# Tuning a minibinder against a ribonuclease P protein

The target is the ribonuclease P protein component from Bacteroidales: MFTLPKSERLHGKSKISALMSRGRWGFTSGLKYCFLKEEDANDGIPSQANSIIVSVPKRLFKRAVKRNLLKRRLREAYRTQKDILPPKGYSILFLYNTKEVLEYSALREQVASVLQKLAEHET

The starting design is an 86-residue minibinder: QEFEEEDDEELIEEYIEEFVILIDAAESGASKAEIEAAIAAFMAVLKAWIGEDGDEEEREEIMELDQEFLAKIMSGALGEEEEEEQ

The predicted pose of the binder on its target:
């Protein structure tokens, strides 16, 4: 069973603002991403789970049906390979950043490369 | 098909998109006019993001985080272009 539980979906305006304002940014050929490790968050509860939020810009895809499809693909790409990144309280934004509808395998490889880069930051 | 069951999701999407437009403008060396337009658009959505109801401590935390970011953008975007024009 590989459902993405609610605790692994980033929610709460203060947590989203913290990620966006203090997170580190990067990109792949088709994605932009931002991450923040929970130790920098000020909620006082140690979190072992990583959490994500996905976004598909309206300026790139005008129709909600297409944006929702791409968001589901992003979540699935993360869910099926989230073990690449150890559960260390990361919050991660994955932003779709191309006008092309990427093949799922290409999208999946880019999500993997993000998770691998984040895992390399564990020193 | 889509019902508007999650109004927070649409506001979240707008917040993220305007935030990213502003970061992209600042990082790409966009014109002052483009950066100022992006700041204005972001501030409009930030007003809705902070809101006027709910937990006051949470709203204050959000304001502090986003104002800290805005101050960095406004200081860096406005100041850095003078360095090369003398």
């Amino acid at each position: 069973m590989f459902t993405l539980p609610k605790s692994e979906r980033l929610h709460g305006k203060s947590k989203i603002s913290a990620l966006m304002s203090r997170g580190r940014w990067g990109f792949t050929s088709g994605l932009k991403y931002c991450f923040l490790k929970e130790e920098d968050a000020n909620d006082g509860i140690p979190s072992q789970a990583n959490s994500i939020i996905v976004s598909v810009p309206k300026r790139l895809f005008k129709r909600a049906v297409k944006r929702n499809l791409l968001k589901r693909r992003l979540r699935e790409a993360y869910r099926t390979q989230k073990d690449i990144l150890p559960p260390k309280g990361y919050s991660i934004l994955f932003l779709y950043n191309t006008k092309e509808v990427l093949e799922y395998s290409a999208l999946r490889e880019q999500v993997a490369s993000v998770l691998q880069k984040l895992a390399e930051h564990e020193t | 098909q889509e019902f508007e069951e999650e109004d927070d999701e649409e506001l979240i999407e707008e917040y993220i998109e305007e935030f990213v437009i502003l970061i992209d403008a600042a990082e790409s060396g966009a014109s002052k006019a483009e950066i100022e337009a992006a700041i204005a658009a972001f501030m409009a959505v930030l007003k809705a993001w902070i809101g006027e109801d709910g937990d006051e401590e949470e709203r204050e935390e959000i304001m502090e985080l986003d104002q800290e970011f805005l101050a960095k953008i406004m200081s860096g975007a406005l100041g850095e272009e003078e360095e090369e024009e003398q």

The target site includes a helical stretch from Lys13 to Arg22 and a hydrophobic patch formed by Met20 and the strand residues Trp25, Ile53, Leu93 and Leu95. Around them lie positive charges: Lys32 on a strand, Lys58 and Arg59 in a loop, and Arg67, Lys71 and Arg75 on a helix.

The binder's first helix covers the patch and offers acidic side chains to several of these charges. Trp49, on its second helix, joins the third helix against the target's helical stretch.

Every structure and outcome here is predicted by computer, with no binding measured. Each mutant changes several binder residues and is compared with the parent sequence, the best design up to that point.

## Asp13, His58, Asn62, Gly66

What happens with aspartate in place of Glu13, histidine in place of Glu58, asparagine in place of Ile62 and glycine in place of Asp66?

The modelled interaction gets weaker. Asp13 keeps the hydrogen bond to target Ser55 and the salt bridge to Lys71, so the third helix may be responsible. There, Asn62 gives up packing on target Lys13 and Ser14 for Ser17, and glycine loses Asp66's hydrogen bond to that serine.

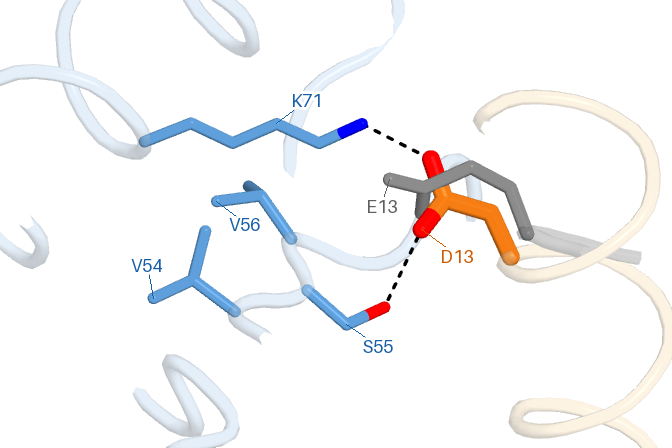
Aspartate (orange) in place of Glu13 (gray), beside target Ser55 and Lys71 (blue). Only one of the repeated predictions is pictured each time, with dashes for its possible hydrogen bonds; a bond that most other predictions lack is treated as absent in the text.

## Met15, Asp17, Ala62, Ile65

What about methionine in place of Tyr15, aspartate in place of Glu17, alanine in place of Ile62 and isoleucine in place of Leu65?

Predicted binding weakens sharply. The original residues meet the target's helical stretch and, through Glu17, its loop backbone. The mutant cannot be placed reliably, so the cause stays open.

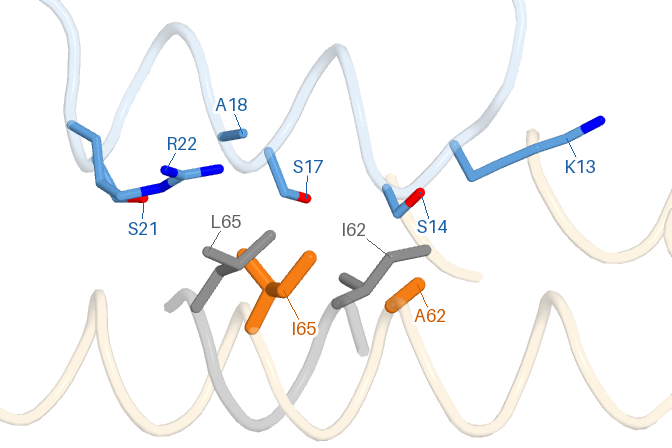
Isoleucine in place of Leu65 and alanine in place of Ile62, near target Lys13, Ser17 and Arg22.

## Met2, Asp10, Leu16, Glu21

How does the binder fare with methionine in place of Glu2, aspartate in place of Glu10, leucine in place of Ile16 and glutamate in place of Ile21?

The set is predicted to weaken binding. Glu21 gains a salt bridge to target Arg59, but Asp10 loses the one to Lys58. Leu16, branched differently from isoleucine, keeps target Met20 and Ile53 while leaving Ser55 and Leu93.

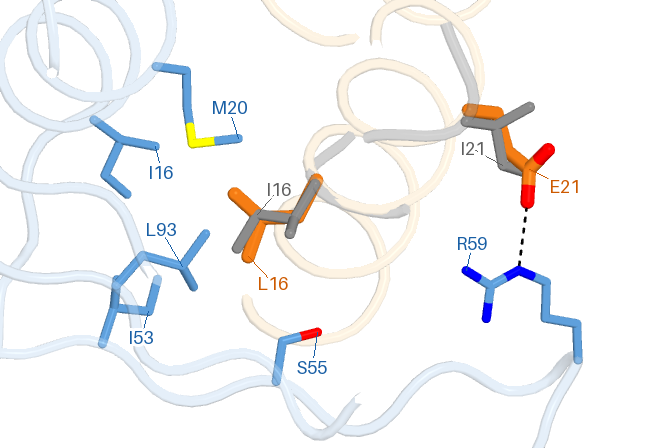
Leucine in place of Ile16 and glutamate in place of Ile21, with target Met20, Ile53 and Arg59.

## Lys10, Tyr13, Asp49, Asp68

What comes of lysine in place of Glu10, tyrosine in place of Glu13, aspartate in place of Trp49 and aspartate in place of Glu68?

The modelled interaction gets much weaker, with no dependable binding geometry. Plausibly it suffers from removing the acidic partners of target Lys58 and Lys71, along with the ring lying against target Lys13 and Ile16.

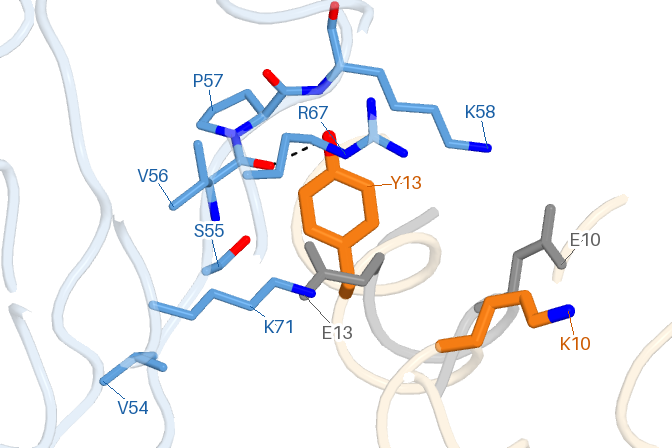
Tyrosine in place of Glu13 and lysine in place of Glu10, near target Ser55, Lys58 and Lys71.

## Asp13, Leu23, Asp58, Ile65

What happens with aspartate in place of Glu13, leucine in place of Ile23, aspartate in place of Glu58 and isoleucine in place of Leu65?

The modelled interaction gets stronger, and this mutant becomes the parent sequence. Asp13 still bonds to target Ser55 and Lys71, Leu23 rests on Trp25, and Ile65 covers Ser17, Ala18 and Arg22. Asp58 makes no lasting contact.

Elsewhere, binder Glu14 gains a salt bridge to target Lys58, and binder Phe19 reaches target Trp25. These conservative swaps may improve the overall seating, though none can be credited alone.

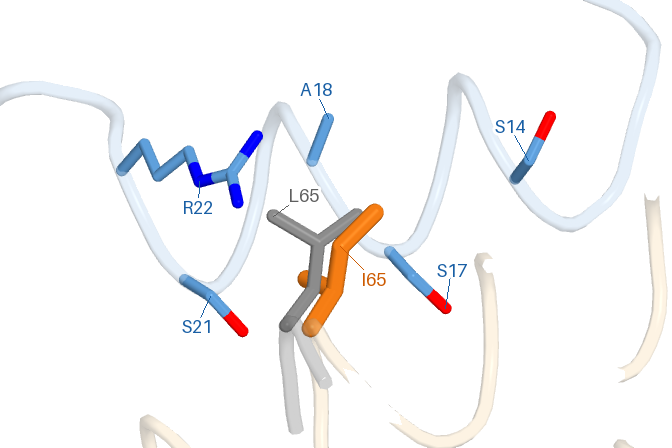
Isoleucine in place of Leu65, against target Ser17, Ala18 and Arg22.

## Ile9, Glu13, Ala14, Lys65

What about isoleucine in place of Glu9, glutamate in place of Asp13, alanine in place of Glu14 and lysine in place of Ile65?

Predicted binding becomes far weaker. Uncharged Ile9 and Ala14 forfeit salt bridges to target Lys71, Arg75 and Lys58, and Glu13 misses Ser55. Lys65 hydrogen-bonds to target Ser14 but stops packing on Ser17 and Arg22, whose charge may repel it.

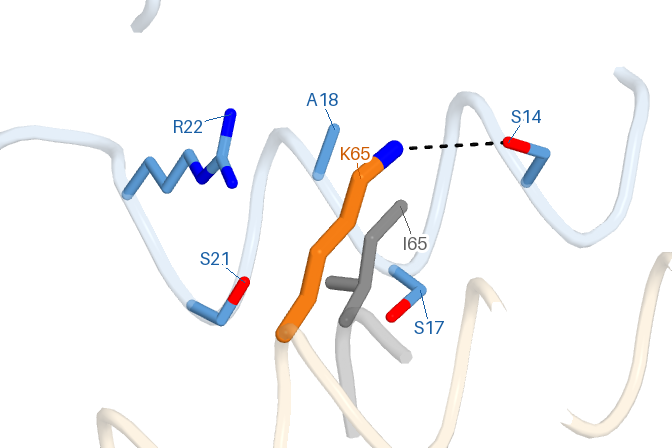
Lysine in place of Ile65, near target Ser14, Ala18 and Arg22.

## Arg9, Asp10, Asp17, Tyr20

What follows from arginine in place of Glu9, aspartate in place of Glu10, aspartate in place of Glu17 and tyrosine in place of Val20?

Together they are predicted to weaken binding greatly. Arg9 cannot pair with target Lys71 and Arg75, although Asp10 adds a bridge to Arg67. Asp17 trades hydrogen bonds to the target's loop backbone for a salt bridge to Arg59. Tyr20 bonds to target Lys32, perhaps displacing binder Asp24, which loses its bridge there.

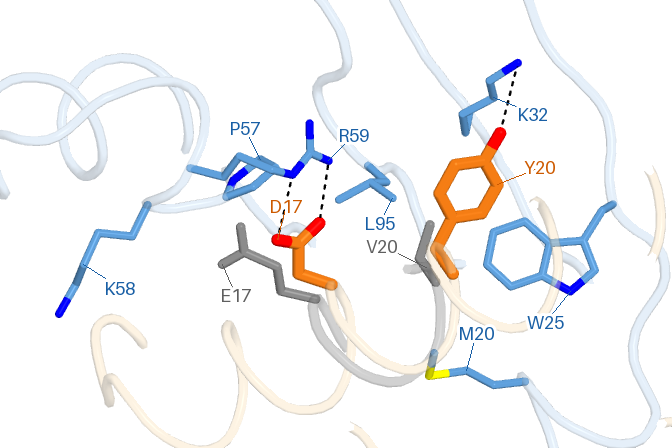
Tyrosine in place of Val20 and aspartate in place of Glu17, with target Trp25, Lys32 and Arg59.

## Asp17, Asn19, Ala20, Arg66

What is the effect of aspartate in place of Glu17, asparagine in place of Phe19, alanine in place of Val20 and arginine in place of Asp66?

Binding weakens in the model. Asp17 again misses the loop backbone, and both smaller residues at 19 and 20 leave target Trp25. Arg66's hydrogen bonds to target Ser17 and Ser21 apparently cannot compensate.

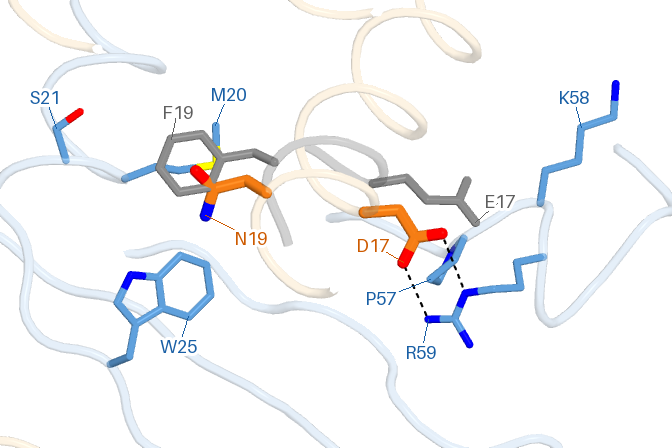
Aspartate in place of Glu17 and asparagine in place of Phe19, near target Met20, Trp25 and Arg59.

## Leu16, Tyr17, Phe23, Asn68

How about leucine in place of Ile16, tyrosine in place of Glu17, phenylalanine in place of Leu23 and asparagine in place of Glu68?

The modelled interaction gets far weaker, and the binder's position is uncertain. Removing the acids that meet the target's loop and Arg22 could contribute, as could reshaping the hydrophobic face.

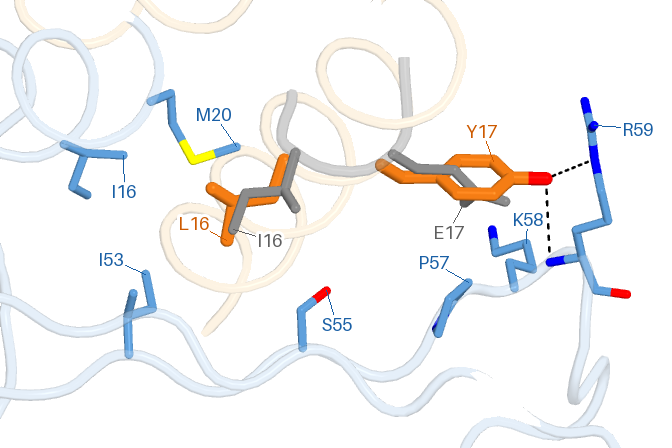
Leucine in place of Ile16 and tyrosine in place of Glu17, near target Met20, Ile53 and Arg59.

## Asp10, His19, Gln76, Glu79

What happens with aspartate in place of Glu10, histidine in place of Phe19, glutamine in place of Gly76 and glutamate in place of Gly79?

This combination is predicted to weaken binding. Asp10 keeps its bridge to target Lys58, and positions 76 and 79 stay off the interface. The more polar His19 holds target Met20 but loses Ser21 and Trp25. Binder Glu17, though unchanged, slips off the loop backbone.

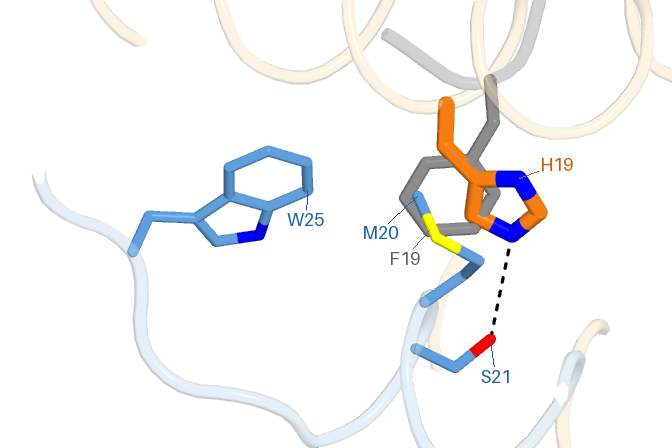
Histidine in place of Phe19, beside target Met20, Ser21 and Trp25.

## Asn10, Arg14, Asp17, Tyr19

What comes of asparagine in place of Glu10, arginine in place of Glu14, aspartate in place of Glu17 and tyrosine in place of Phe19?

The modelled interaction gets weaker. Target Lys58 loses its acidic partners at 10 and 14, and Asp17 pairs with Arg59 instead of the loop backbone. Tyr19 hydrogen-bonds to the backbone of target Met20 but leaves Trp25.

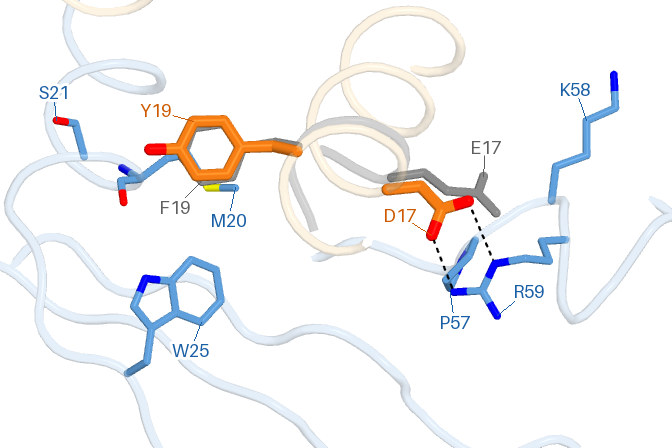
Aspartate in place of Glu17 and tyrosine in place of Phe19, with target Met20, Trp25 and Arg59.

## Glu13, Ala17, Val65, Asp68

What about glutamate in place of Asp13, alanine in place of Glu17, valine in place of Ile65 and aspartate in place of Glu68?

Predicted binding weakens substantially. Glu13 keeps target Lys71 but loses Ser55. The other replacements seem too short: Ala17 only brushes the target's loop, Val65 grazes its helix, and Asp68 loses the bridge to Arg22.

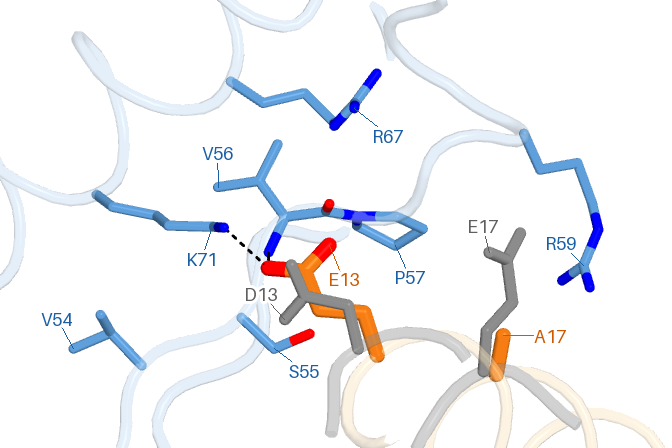
Glutamate in place of Asp13 and alanine in place of Glu17, near target Ser55, Arg59 and Lys71.

## Trp15, Asp17, His19, Gln84

How does the binder fare with tryptophan in place of Tyr15, aspartate in place of Glu17, histidine in place of Phe19 and glutamine in place of Glu84?

The modelled interaction gets much weaker. Despite its size, Trp15 only skims target Ile16, Ser17 and Met20, where tyrosine sat closely. Asp17 loses the loop backbone and His19 loses target Trp25. Position 84 stays clear of the target.

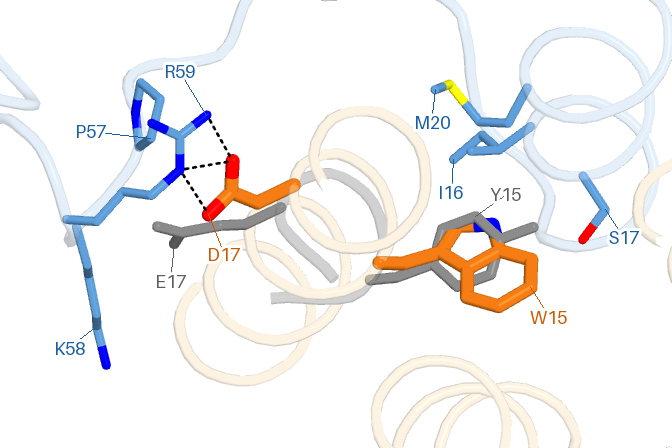
Aspartate in place of Glu17 and tryptophan in place of Tyr15, near target Ser17, Met20 and Arg59.

## Tyr19, Tyr23, Ala24, Asp61

What follows from tyrosine in place of Phe19, tyrosine in place of Leu23, alanine in place of Asp24 and aspartate in place of Glu61?

They are predicted to weaken binding considerably. Neither tyrosine packs on target Trp25, so adding aromatic rings does not ensure stacking. Ala24 removes the salt bridge to target Lys32, and Asp61 pulls back from Ser14.

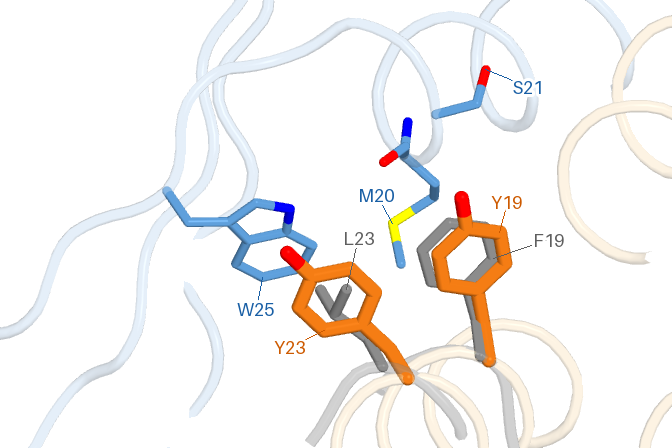
Tyrosines in place of Phe19 and Leu23, beside target Met20 and Trp25.

## Lys16, His17, Ile19, Val23

What happens with lysine in place of Ile16, histidine in place of Glu17, isoleucine in place of Phe19 and valine in place of Leu23?

Binding is far weaker in the model, which finds no convincing placement. Lys16 is one suspect, putting a charge where isoleucine nestled against target Met20 and Leu93.

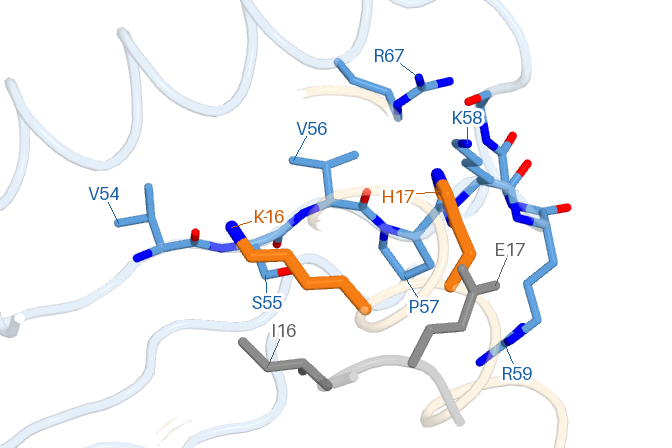
Lysine in place of Ile16 and histidine in place of Glu17, overlaid on the parent's pose near target Ser55, Lys58 and Arg59.

## Val12, Gln15, Tyr17, Asn66

What is the effect of valine in place of Ile12, glutamine in place of Tyr15, tyrosine in place of Glu17 and asparagine in place of Asp66?

The modelled interaction gets weaker. Smaller Val12 and Gln15 loosen the packing on target Ile16, Ile53 and Met20. Tyr17 lies against target Pro57 and Arg59 without glutamate's backbone bonds, while Asn66 preserves the bond to Ser17.

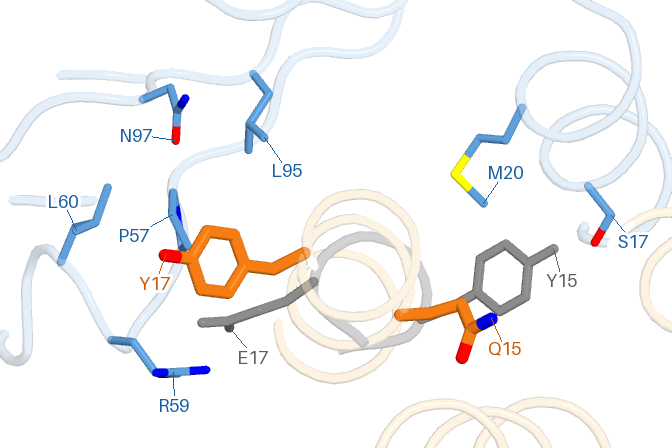
Tyrosine in place of Glu17 and glutamine in place of Tyr15, with target Met20, Pro57 and Arg59.

## His1, Met12, Ala62, Arg72

What comes of histidine in place of Gln1, methionine in place of Ile12, alanine in place of Ile62 and arginine in place of Lys72?

These mutations are predicted to strengthen binding, making this the new parent sequence. His1 stays away from the target, Met12 packs on target Ile53, and Arg72 gains a hydrogen bond to the Ser21 backbone.

Ala62 still touches target Lys13 and Ser14. Its small size may let the third helix settle closer, since binder Asp58 now meets target Gly12 and the Lys13 backbone. The gain comes even though binder Tyr15 loses its bond to target Ser17.

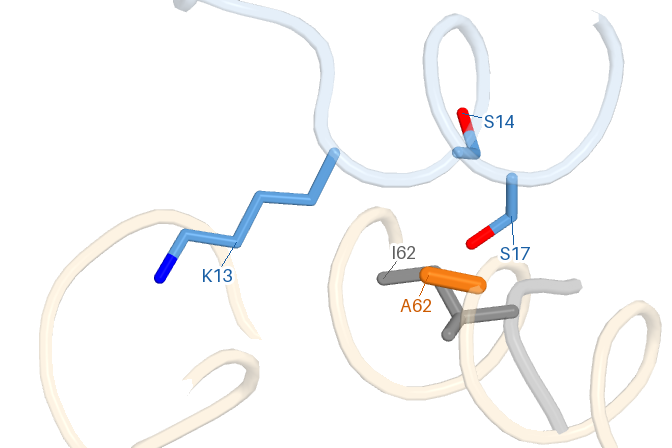
Alanine in place of Ile62, facing target Lys13, Ser14 and Ser17.

## Ile12, Ala13, Arg14, Arg15

What about isoleucine in place of Met12, alanine in place of Asp13, arginine in place of Glu14 and arginine in place of Tyr15?

Predicted binding weakens steeply. Ile12 regains target Ile16 and Arg15 bonds to Ser17, but Ala13 loses its links to Ser55 and Lys71, and Arg14 loses Lys58. Shifting toward positive charge probably suits this basic surface poorly.

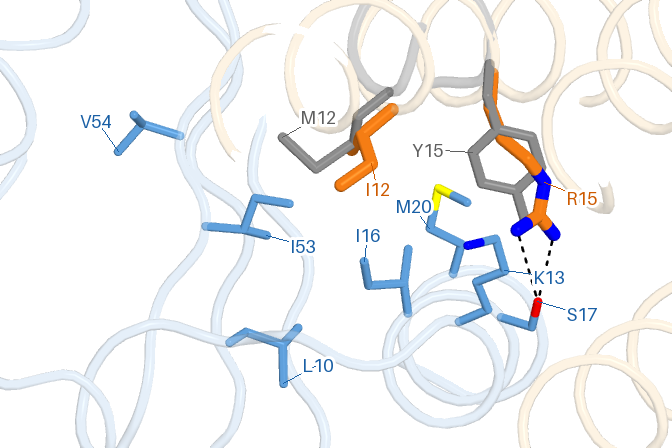
Arginine in place of Tyr15 and isoleucine in place of Met12, near target Ile16, Ser17 and Ile53.

## Lys14, Gln23, Ser58, Met65

How about lysine in place of Glu14, glutamine in place of Leu23, serine in place of Asp58 and methionine in place of Ile65?

The modelled interaction gets much weaker. Gln23 still touches target Trp25, and Met65 spreads further along the target's helix. The likelier costs are Lys14 losing the bridge to target Lys58, and Ser58 losing aspartate's hydrogen bonds to target Lys13 and Ser14.

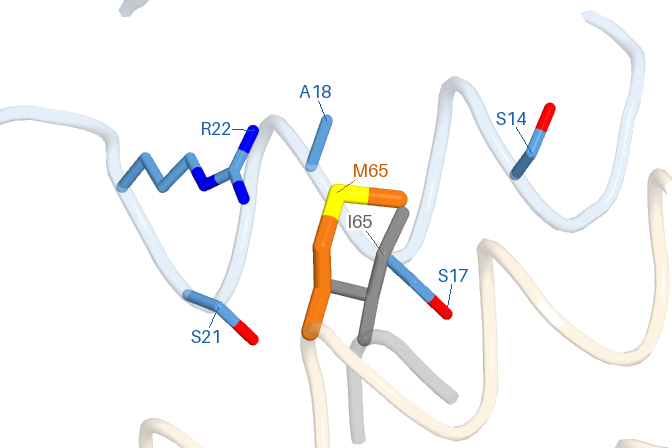
Methionine in place of Ile65, along target Ser14, Ser17, Ala18 and Arg22.

## What this target wants

The best design carries Asp13, Leu23, Asp58 and Ile65 together with His1, Met12, Ala62 and Arg72. Its interface is confidently modelled, and its predicted binding is far stronger than the starting design's.

Its sequence is: HEFEEEDDEELMDEYIEEFVILLDAAESGASKAEIEAAIAAFMAVLKAWIGEDGDEEDREEAMEIDQEFLARIMSGALGEEEEEEQ

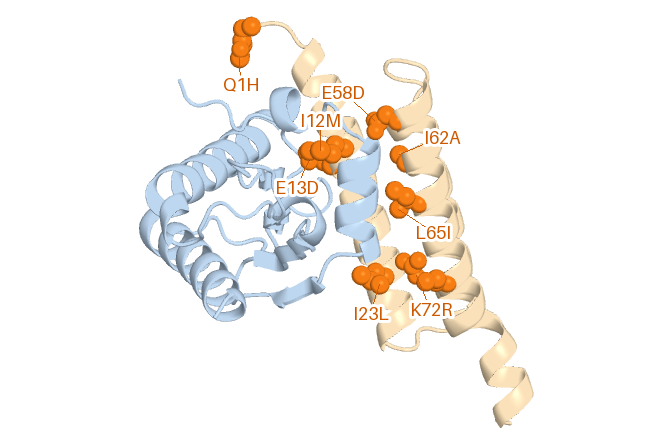
The final complex, with the target pale blue, the binder pale orange and side chains that differ from the start as orange spheres.

Because mutations came in groups, individual preferences remain inferences. The predictions favor an acidic first helix: Glu9 and Asp13 for target Lys71, Glu10 and Glu14 for Lys58, and Asp24 for Lys32. At position 17 they favor glutamate, whose length suits the target's loop backbone.

Between the acids, they favor hydrophobic residues: Met12 on target Ile53, Tyr15 and Ile16 on Met20, and Phe19, Val20 and Leu23 around Trp25. Against the target's helical stretch, they favor Trp49, a small Ala62 and a branched Ile65, with hydrogen bonds from Asp58, Asp66 and Arg72.

The predictions argue against positive charges at binder positions 9, 10 and 14, shortening Glu17, and swapping Phe19 or Leu23 for more polar side chains.